# Mutating a minibinder against a DoxX family membrane protein

The target is a DoxX family membrane protein.

Target sequence: MPRSRLLLAGFFLSAGIAHLTFLKKFFESIVPGWVPGGPAKVNTAAGVAEFAGGALVLVPGAERYARPYLIALLLGVFPANIQMAVAPDTMPGARGVPRALLWARLPLQVLPILWVRSALRSDDA

Starting binder: SDSLFYIQVLLIIIHFSTQYSIVKEYEEEIEEAEEEEDDDDEEEEKIEEKAYFQIFLAQFLHYIAFFFLFLQE

The two are predicted to dock like this:
């Protein structure tokens, strides 16, 4: 098992746990109002999905499924980050944050996507 | 190298531990505010906004450090 995959799995497993435990209120505070299901259900689903993704990375031979799964998750949270930058006053988790930081975070979302692609690449190509 | 791997593991641990500490401080401040006879919802909202900003900032800074380090692996 490559070390980069162990780090990736550990990060997503921990992030999933954090969603469901000590970061629950924070992540609920940044769920956009237009998302169906409300903050609690959406955050729980995100946390479960991230934990499951981390666990999937640890399964030998599942890399080709884990890679698109985790990329889809990272793309799925991007609309919430856009909402934080565009209308921070509508979200408790963003309204106290300087505007420049909210906008600067948007391009940084590319970095975890690149990390997932690199850590789970196939050498079969 | 083994040193790089241990540094990356440590950064992940620090990332979540920092946020946990911020949340624990938030919980203590809210508990104190709720125990006051003059329970002010505006004070509790300010405590909440401070905690959310600190968590955002921690994620922002650790996000940059973690992913630059991991991309160089």
């Amino acid at each position: 098992m490559p070390r980069s995959r162990l780090l990736l799995a550990g990060f997503f497993l921990s992030a999933g746990i954090a969603h469901l435990t000590f970061l629950k209120k924070f992540f609920e505070s940044i769920v956009p109002g237009w998302v169906p299901g409300g903050p609690a259900k959406v955050n729980t689903a995100a946390g479960v999905a991230e934990f499951a993704g981390g666990a999937l990375v640890l399964v030998p031979g599942a890399e080709r499924y884990a890679r698109p799964y985790l990329i889809a998750l990272l793309l799925g949270v991007f609309p919430a980050n856009i909402q934080m930058a565009v209308a921070p006053d509508t979200m408790p988790g963003a309204r106290g944050v300087p505007r420049a930081l909210l906008w600067a975070r948007l391009p940084l979302q590319v970095l975890p996507i690149l990390w997932v692609r690199s850590a789970l690449r196939s050498d079969d190509a | 190298s083994d040193s790089l791997f241990y540094i990356q593991v440590l950064l992940i641990i620090i990332h979540f531990s920092t946020q946990y500490s911020i949340v624990k401080e938030y919980e203590e401040e809210i508990e104190e505010a709720e125990e006051e006879e003059d329970d002010d919802d505006e004070e509790e909202e300010k405590i909440e906004e401070k905690a959310y900003f600190q968590i955002f900032l921690a994620q922002f800074l650790h996000y940059i450090a973690f992913f630059f380090l991991f991309l160089q692996e």

All structures and outcomes here are computed predictions, with no experiment to confirm them.

## Step 1: F5->D and Q19->Y

Both mutations fall in the binder's first helix, where F5 rests against target R3 and L7, and Q19 meets target L23. Predicted binding is sharply reduced, and the starting design remains the reference. The variant cannot be placed reliably, so its contacts are unknown. Aspartate may be a poor neighbour for greasy L7, though the bulkier Y19 could also contribute.

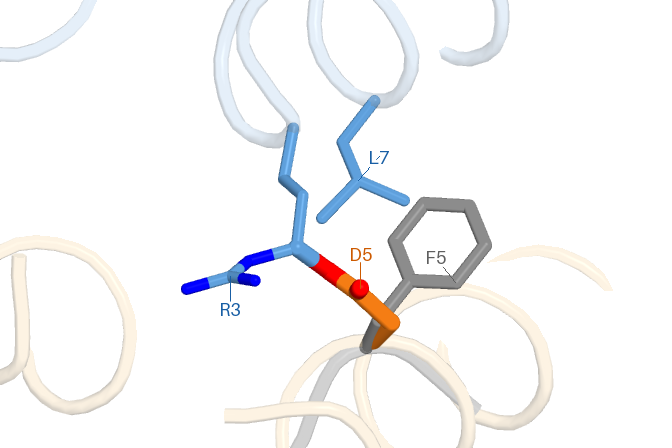
F5->D beside target R3 and L7, with the old side chain gray, the new one orange and target residues blue. Dashes in these pictures mark polar contacts in a single prediction; the discussion ignores those that don't recur across predictions.

## Step 2: I55->K and F67->M

In the second helix, I55 touches target L23 and F26, and F67 touches target L111. The modelled interface deteriorates severely, and the pair is dropped. No dependable pose emerges. A charged lysine among nonpolar residues is a plausible cause, but its effect cannot be separated from losing the ring at 67.

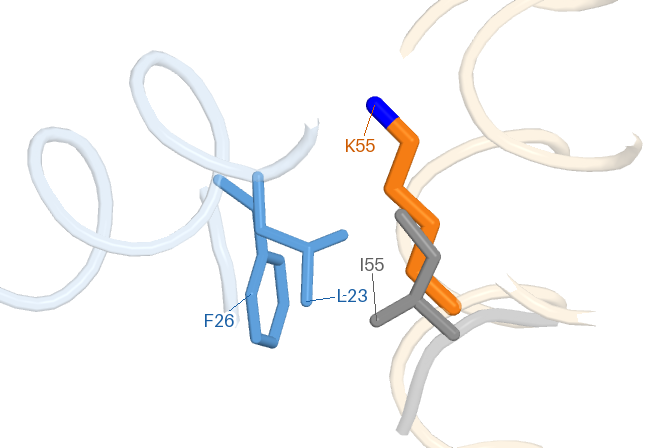
I55->K with target L23 and F26.

## Step 3: F16->V and Y63->Q

Binder F16 spreads across target F11, S14, A15, A18 and F22, while Y63 lies against target L108 and P112. Predicted binding is essentially unchanged, so the reference stays. V16 only grazes S14 and F22, and Q63 keeps L108. Elsewhere, binder E48 gains a salt bridge to target K25, while F66 and F70 shift their contacts. Gains may offset losses, but the broad footprint of F16 appears dispensable in this combination.

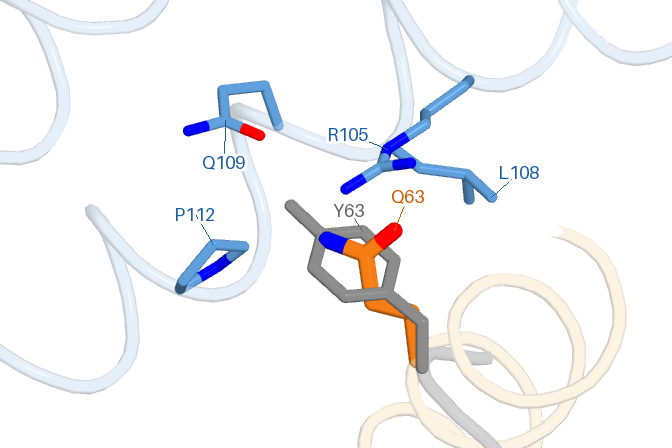
Y63->Q with target R105, L108, Q109 and P112.

## Step 4: Y20->L and I55->V

Binder Y20 leans on target F22, and I55 on target L23 and F26. The variant is predicted to bind far more weakly and is set aside. Its position on the target is too uncertain to read. Both side chains stay hydrophobic but shrink, so size or shape may matter as much as polarity.

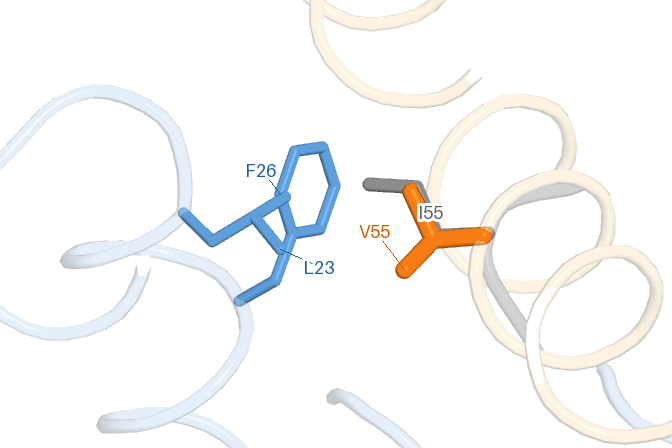
I55->V with target L23 and F26.

## Step 5: F5->Y and Y63->H

These mutations alter the rings that meet target R3 and L7 (F5) and target L108 and P112 (Y63). Predicted binding falls steeply, and neither is kept. There is no trustworthy pose to explain why. Both replacements of F5 add polarity and accompany large losses, which hints at a need for a nonpolar ring, although neither is tested alone.

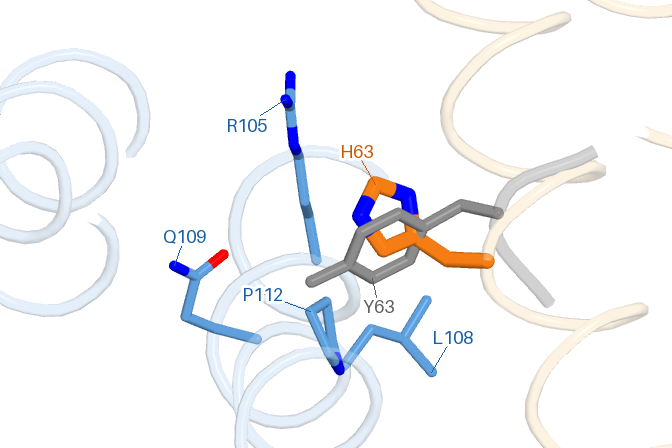
Y63->H with target R105, L108, Q109 and P112.

## Step 6: Y20->K and Y63->Q

Binder Y20, next to target F22, becomes lysine, and Y63, next to target L108 and P112, again becomes glutamine. The modelled interface holds about level, leaving the reference in place. K20 still reaches F22, presumably through its long carbon chain. Q63 touches L108 and hydrogen-bonds to its backbone. Neither position seems to require an aromatic ring.

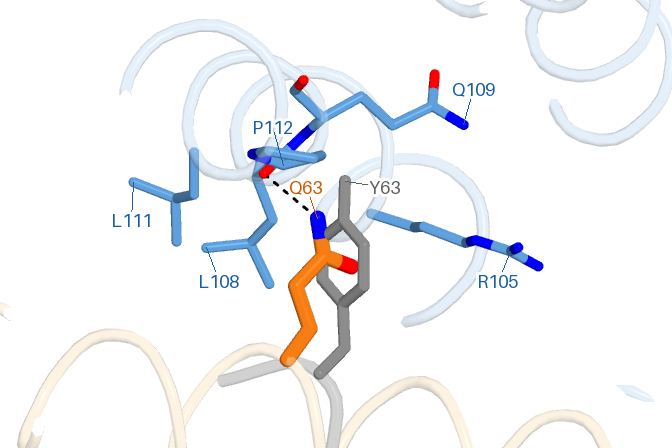
Y63->Q with target R105, L108, Q109, L111 and P112.

## Step 7: E49->D and F56->Y

In the second helix, E49 forms a salt bridge with target R95, and F56 nestles among target M84, V97, L101, L102 and R105. The modelled interface improves, making this the new reference. D49 retains the bridge and also lies against R95 and G96. Y56 keeps the ring's neighbours and adds a hydrogen bond to the L101 backbone. Binder E48 now pairs with R95 too, and H62 reaches target F11. Either mutation could help, since each adds contacts while preserving the existing chemistry.

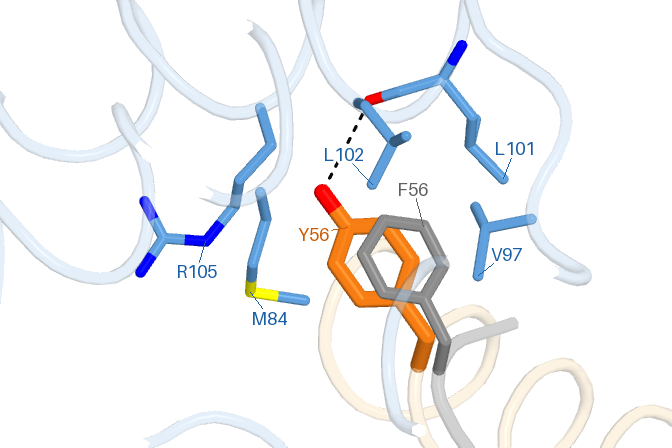
F56->Y with target M84, V97, L101, L102 and R105.

## Step 8: E44->K and Y63->L

Binder E44 has no lasting contact with the target. In the current reference, Y63 touches target R105, L108 and P112 and hydrogen-bonds to R105. Predicted binding is improved, and both mutations carry forward. L63 keeps the same neighbours without the hydrogen bond, while K44 remains unengaged. Leucine may fit this largely nonpolar surface better, though an indirect effect of the charge reversal is possible.

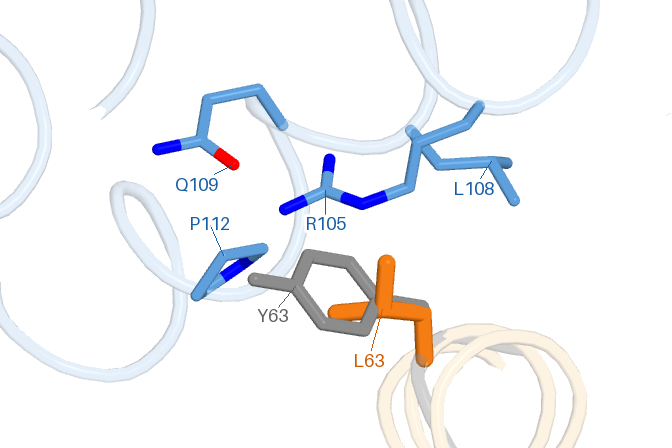
Y63->L with target R105, L108, Q109 and P112.

## Step 9: E48->L and Y52->Q

Binder E48 is salt-bridged to target R95, and Y52 covers target F26, S29, P92 and G93. This pair is predicted to bind more weakly and is discarded. L48 turns to F26, P92 and G93, while Q52 meets F26, M84 and G93. Binder D49 also loses its packing against R95, and I55 parts from target L23. The new contacts apparently do not repay the loss of a salt bridge and a broad ring.

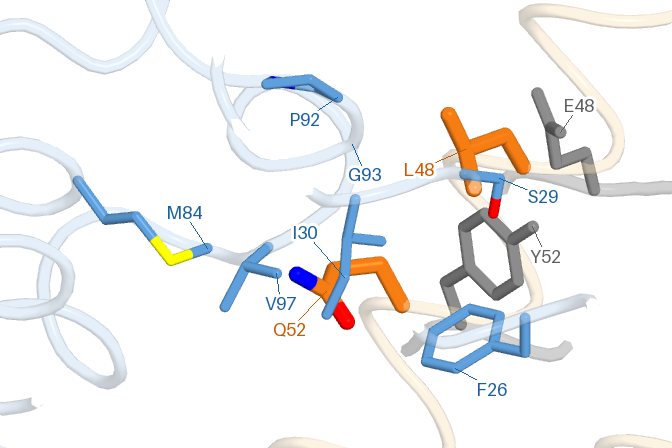
Y52->Q and E48->L with target F26, S29, I30, M84, P92, G93 and V97.

## Step 10: Y26->M and L71->A

Binder Y26 now only brushes target K25, and L71, near the end of the second helix, has no stable partner. Predicted binding improves, and the variant becomes the reference. Neither new residue engages the target consistently, and binder Q59 loses touch with target F26. The contacts do not account for the gain.

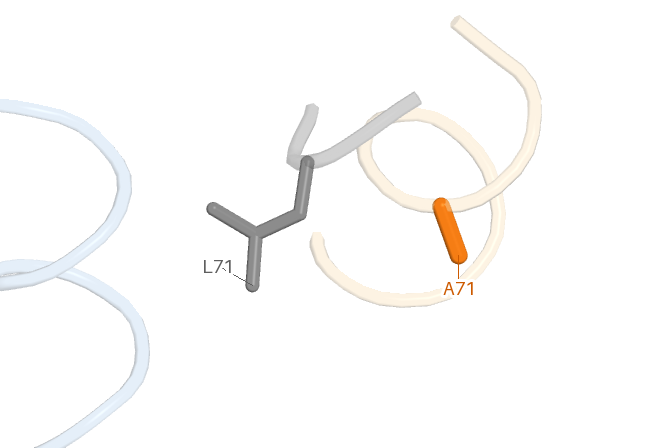
L71->A, with the old binder overlaid on the new pose and no target residue near enough to draw.

## Step 11: S1->D and I55->V

At the N-terminus, S1 makes glancing contact with target R3, while I55 still spans target L23 and F26. The modelled interface deteriorates, so the reference stands. D1 makes a backbone hydrogen bond to R3, but V55 reaches only F26. Valine probably falls short of L23, consistent with the loss in step 4.

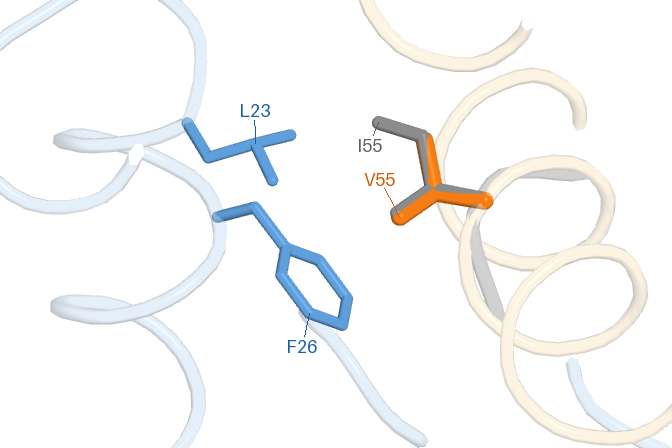
I55->V with target L23 and F26.

## Step 12: Y20->F and D49->L

Binder Y20 sits against target F22, and D49 both touches and salt-bridges target R95. Predicted binding is reduced, and the mutations are not retained. F20 preserves the F22 contact, whereas L49 merely skims P92, R95 and G96. Binder E45 also stops packing against R95. Losing the acid beside this arginine is the likelier cause.

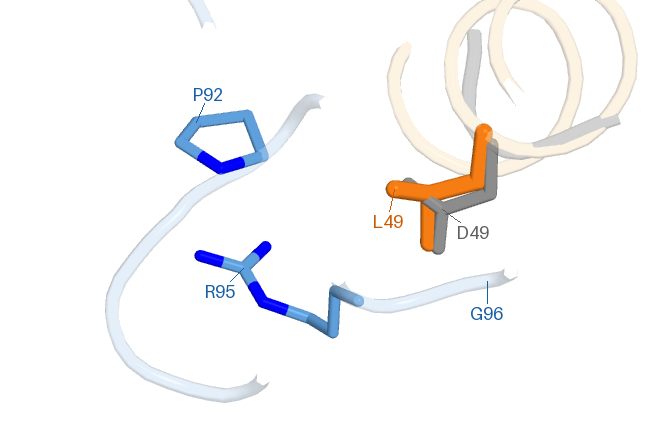
D49->L with target P92, R95 and G96.

## Step 13: D2->H and F16->L

Binder D2 forms a salt bridge with target R3, and F16 contacts target F11, S14, A15, A18 and F22. Weaker binding is predicted, and the reference is kept. H2 touches and hydrogen-bonds to R3 without the salt bridge, and L16 retains only S14. Because valine at 16 is tolerated in step 3, the lost charge pair is a reasonable suspect, though leucine may fit differently.

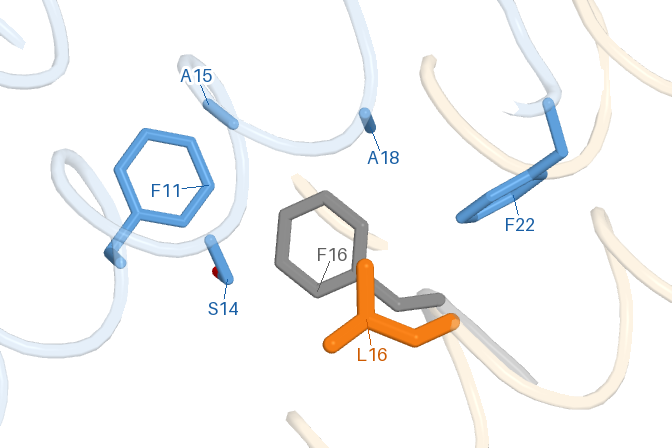
F16->L with target F11, S14, A15, A18 and F22.

## Step 14: H62->F and E73->Q

In the second helix, H62 lightly touches target F11, while C-terminal E73 has no persistent target contact. The variant is predicted to bind more tightly and takes over as the reference. F62 settles against F11 and Q73 stays unengaged, while binder L63 lets go of target P112. Fuller contact between nonpolar rings is the likely benefit, although the mutations are not tested separately.

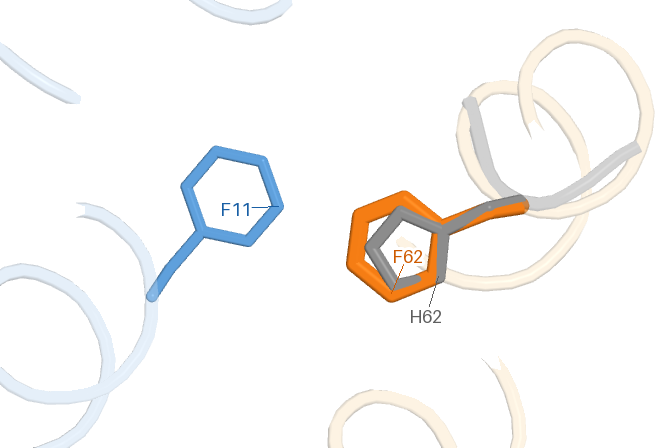
H62->F with target F11.

## Step 15: S21->K and A33->V

Binder S21 and A33 lie in the first helix, and neither has a regular partner on the target. Predicted binding is about the same, and the pair is not adopted. K21 and V33 also stay clear of the interface, which probably explains the flat result.

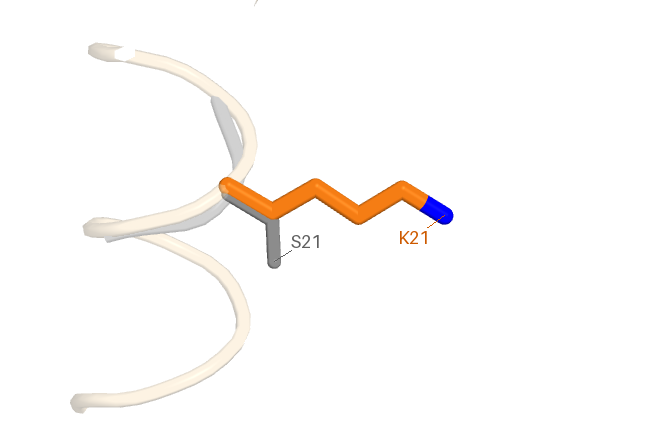
S21->K, with no target residue close enough to show.

## Step 16: D49->L and F60->L

Binder D49 pairs with target R95, and F60 lies across target L101, A104, R105 and L108. The modelled interface deteriorates, and the reference is retained. L49 again loses the salt bridge, and L60 no longer reaches A104. A hydrogen bond from binder Q59 to R105 appears but evidently does not compensate. The resemblance to step 12 points to D49->L, leaving the cost of F60->L uncertain.

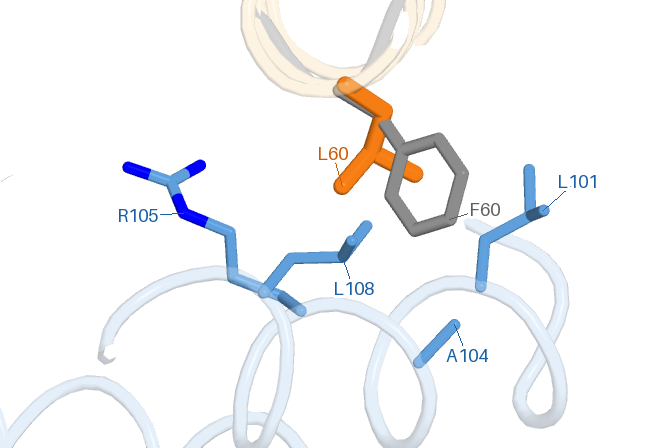
F60->L with target L101, A104, R105 and L108.

## The final design

The best design is the reference from step 14, carrying Y26->M, E44->K, E49->D, F56->Y, H62->F, Y63->L, L71->A and E73->Q. Its interface is modelled with confidence, and it is predicted to bind far more tightly than the start.

Final binder: SDSLFYIQVLLIIIHFSTQYSIVKEMEEEIEEAEEEEDDDDEEKEKIEDKAYFQIYLAQFLFLIAFFFLFAQQ

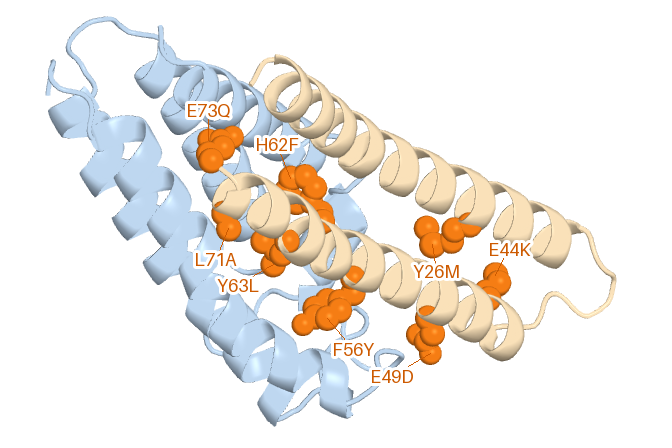
The whole final complex, with the target pale blue, the binder pale orange and side chains that differ from the start as orange spheres.

## What this target wants

The predictions favor a mostly hydrophobic face with acids beside the target's exposed arginines: binder D2 for R3, and E45 and D49 for R95. The second helix carries much of the interface. Its favored residues are Y52 by target F26 and P92, I55 spanning L23 and F26, Y56 and F60 around L101 and R105, F62 against F11, and L63 against L108. Binder F53 adds contact with target V97 and P98, and F66, F67 and F70 gather around W115. In the first helix, F5 appears best left nonpolar, while positions 16 and 20 accept some substitutions.

The predictions argue against removing the acid at 49, shortening or charging I55, adding polarity at 5, and replacing E48 and Y52 together. Since every mutation is tested alongside another, these preferences remain inferences, best supported where a pattern repeats.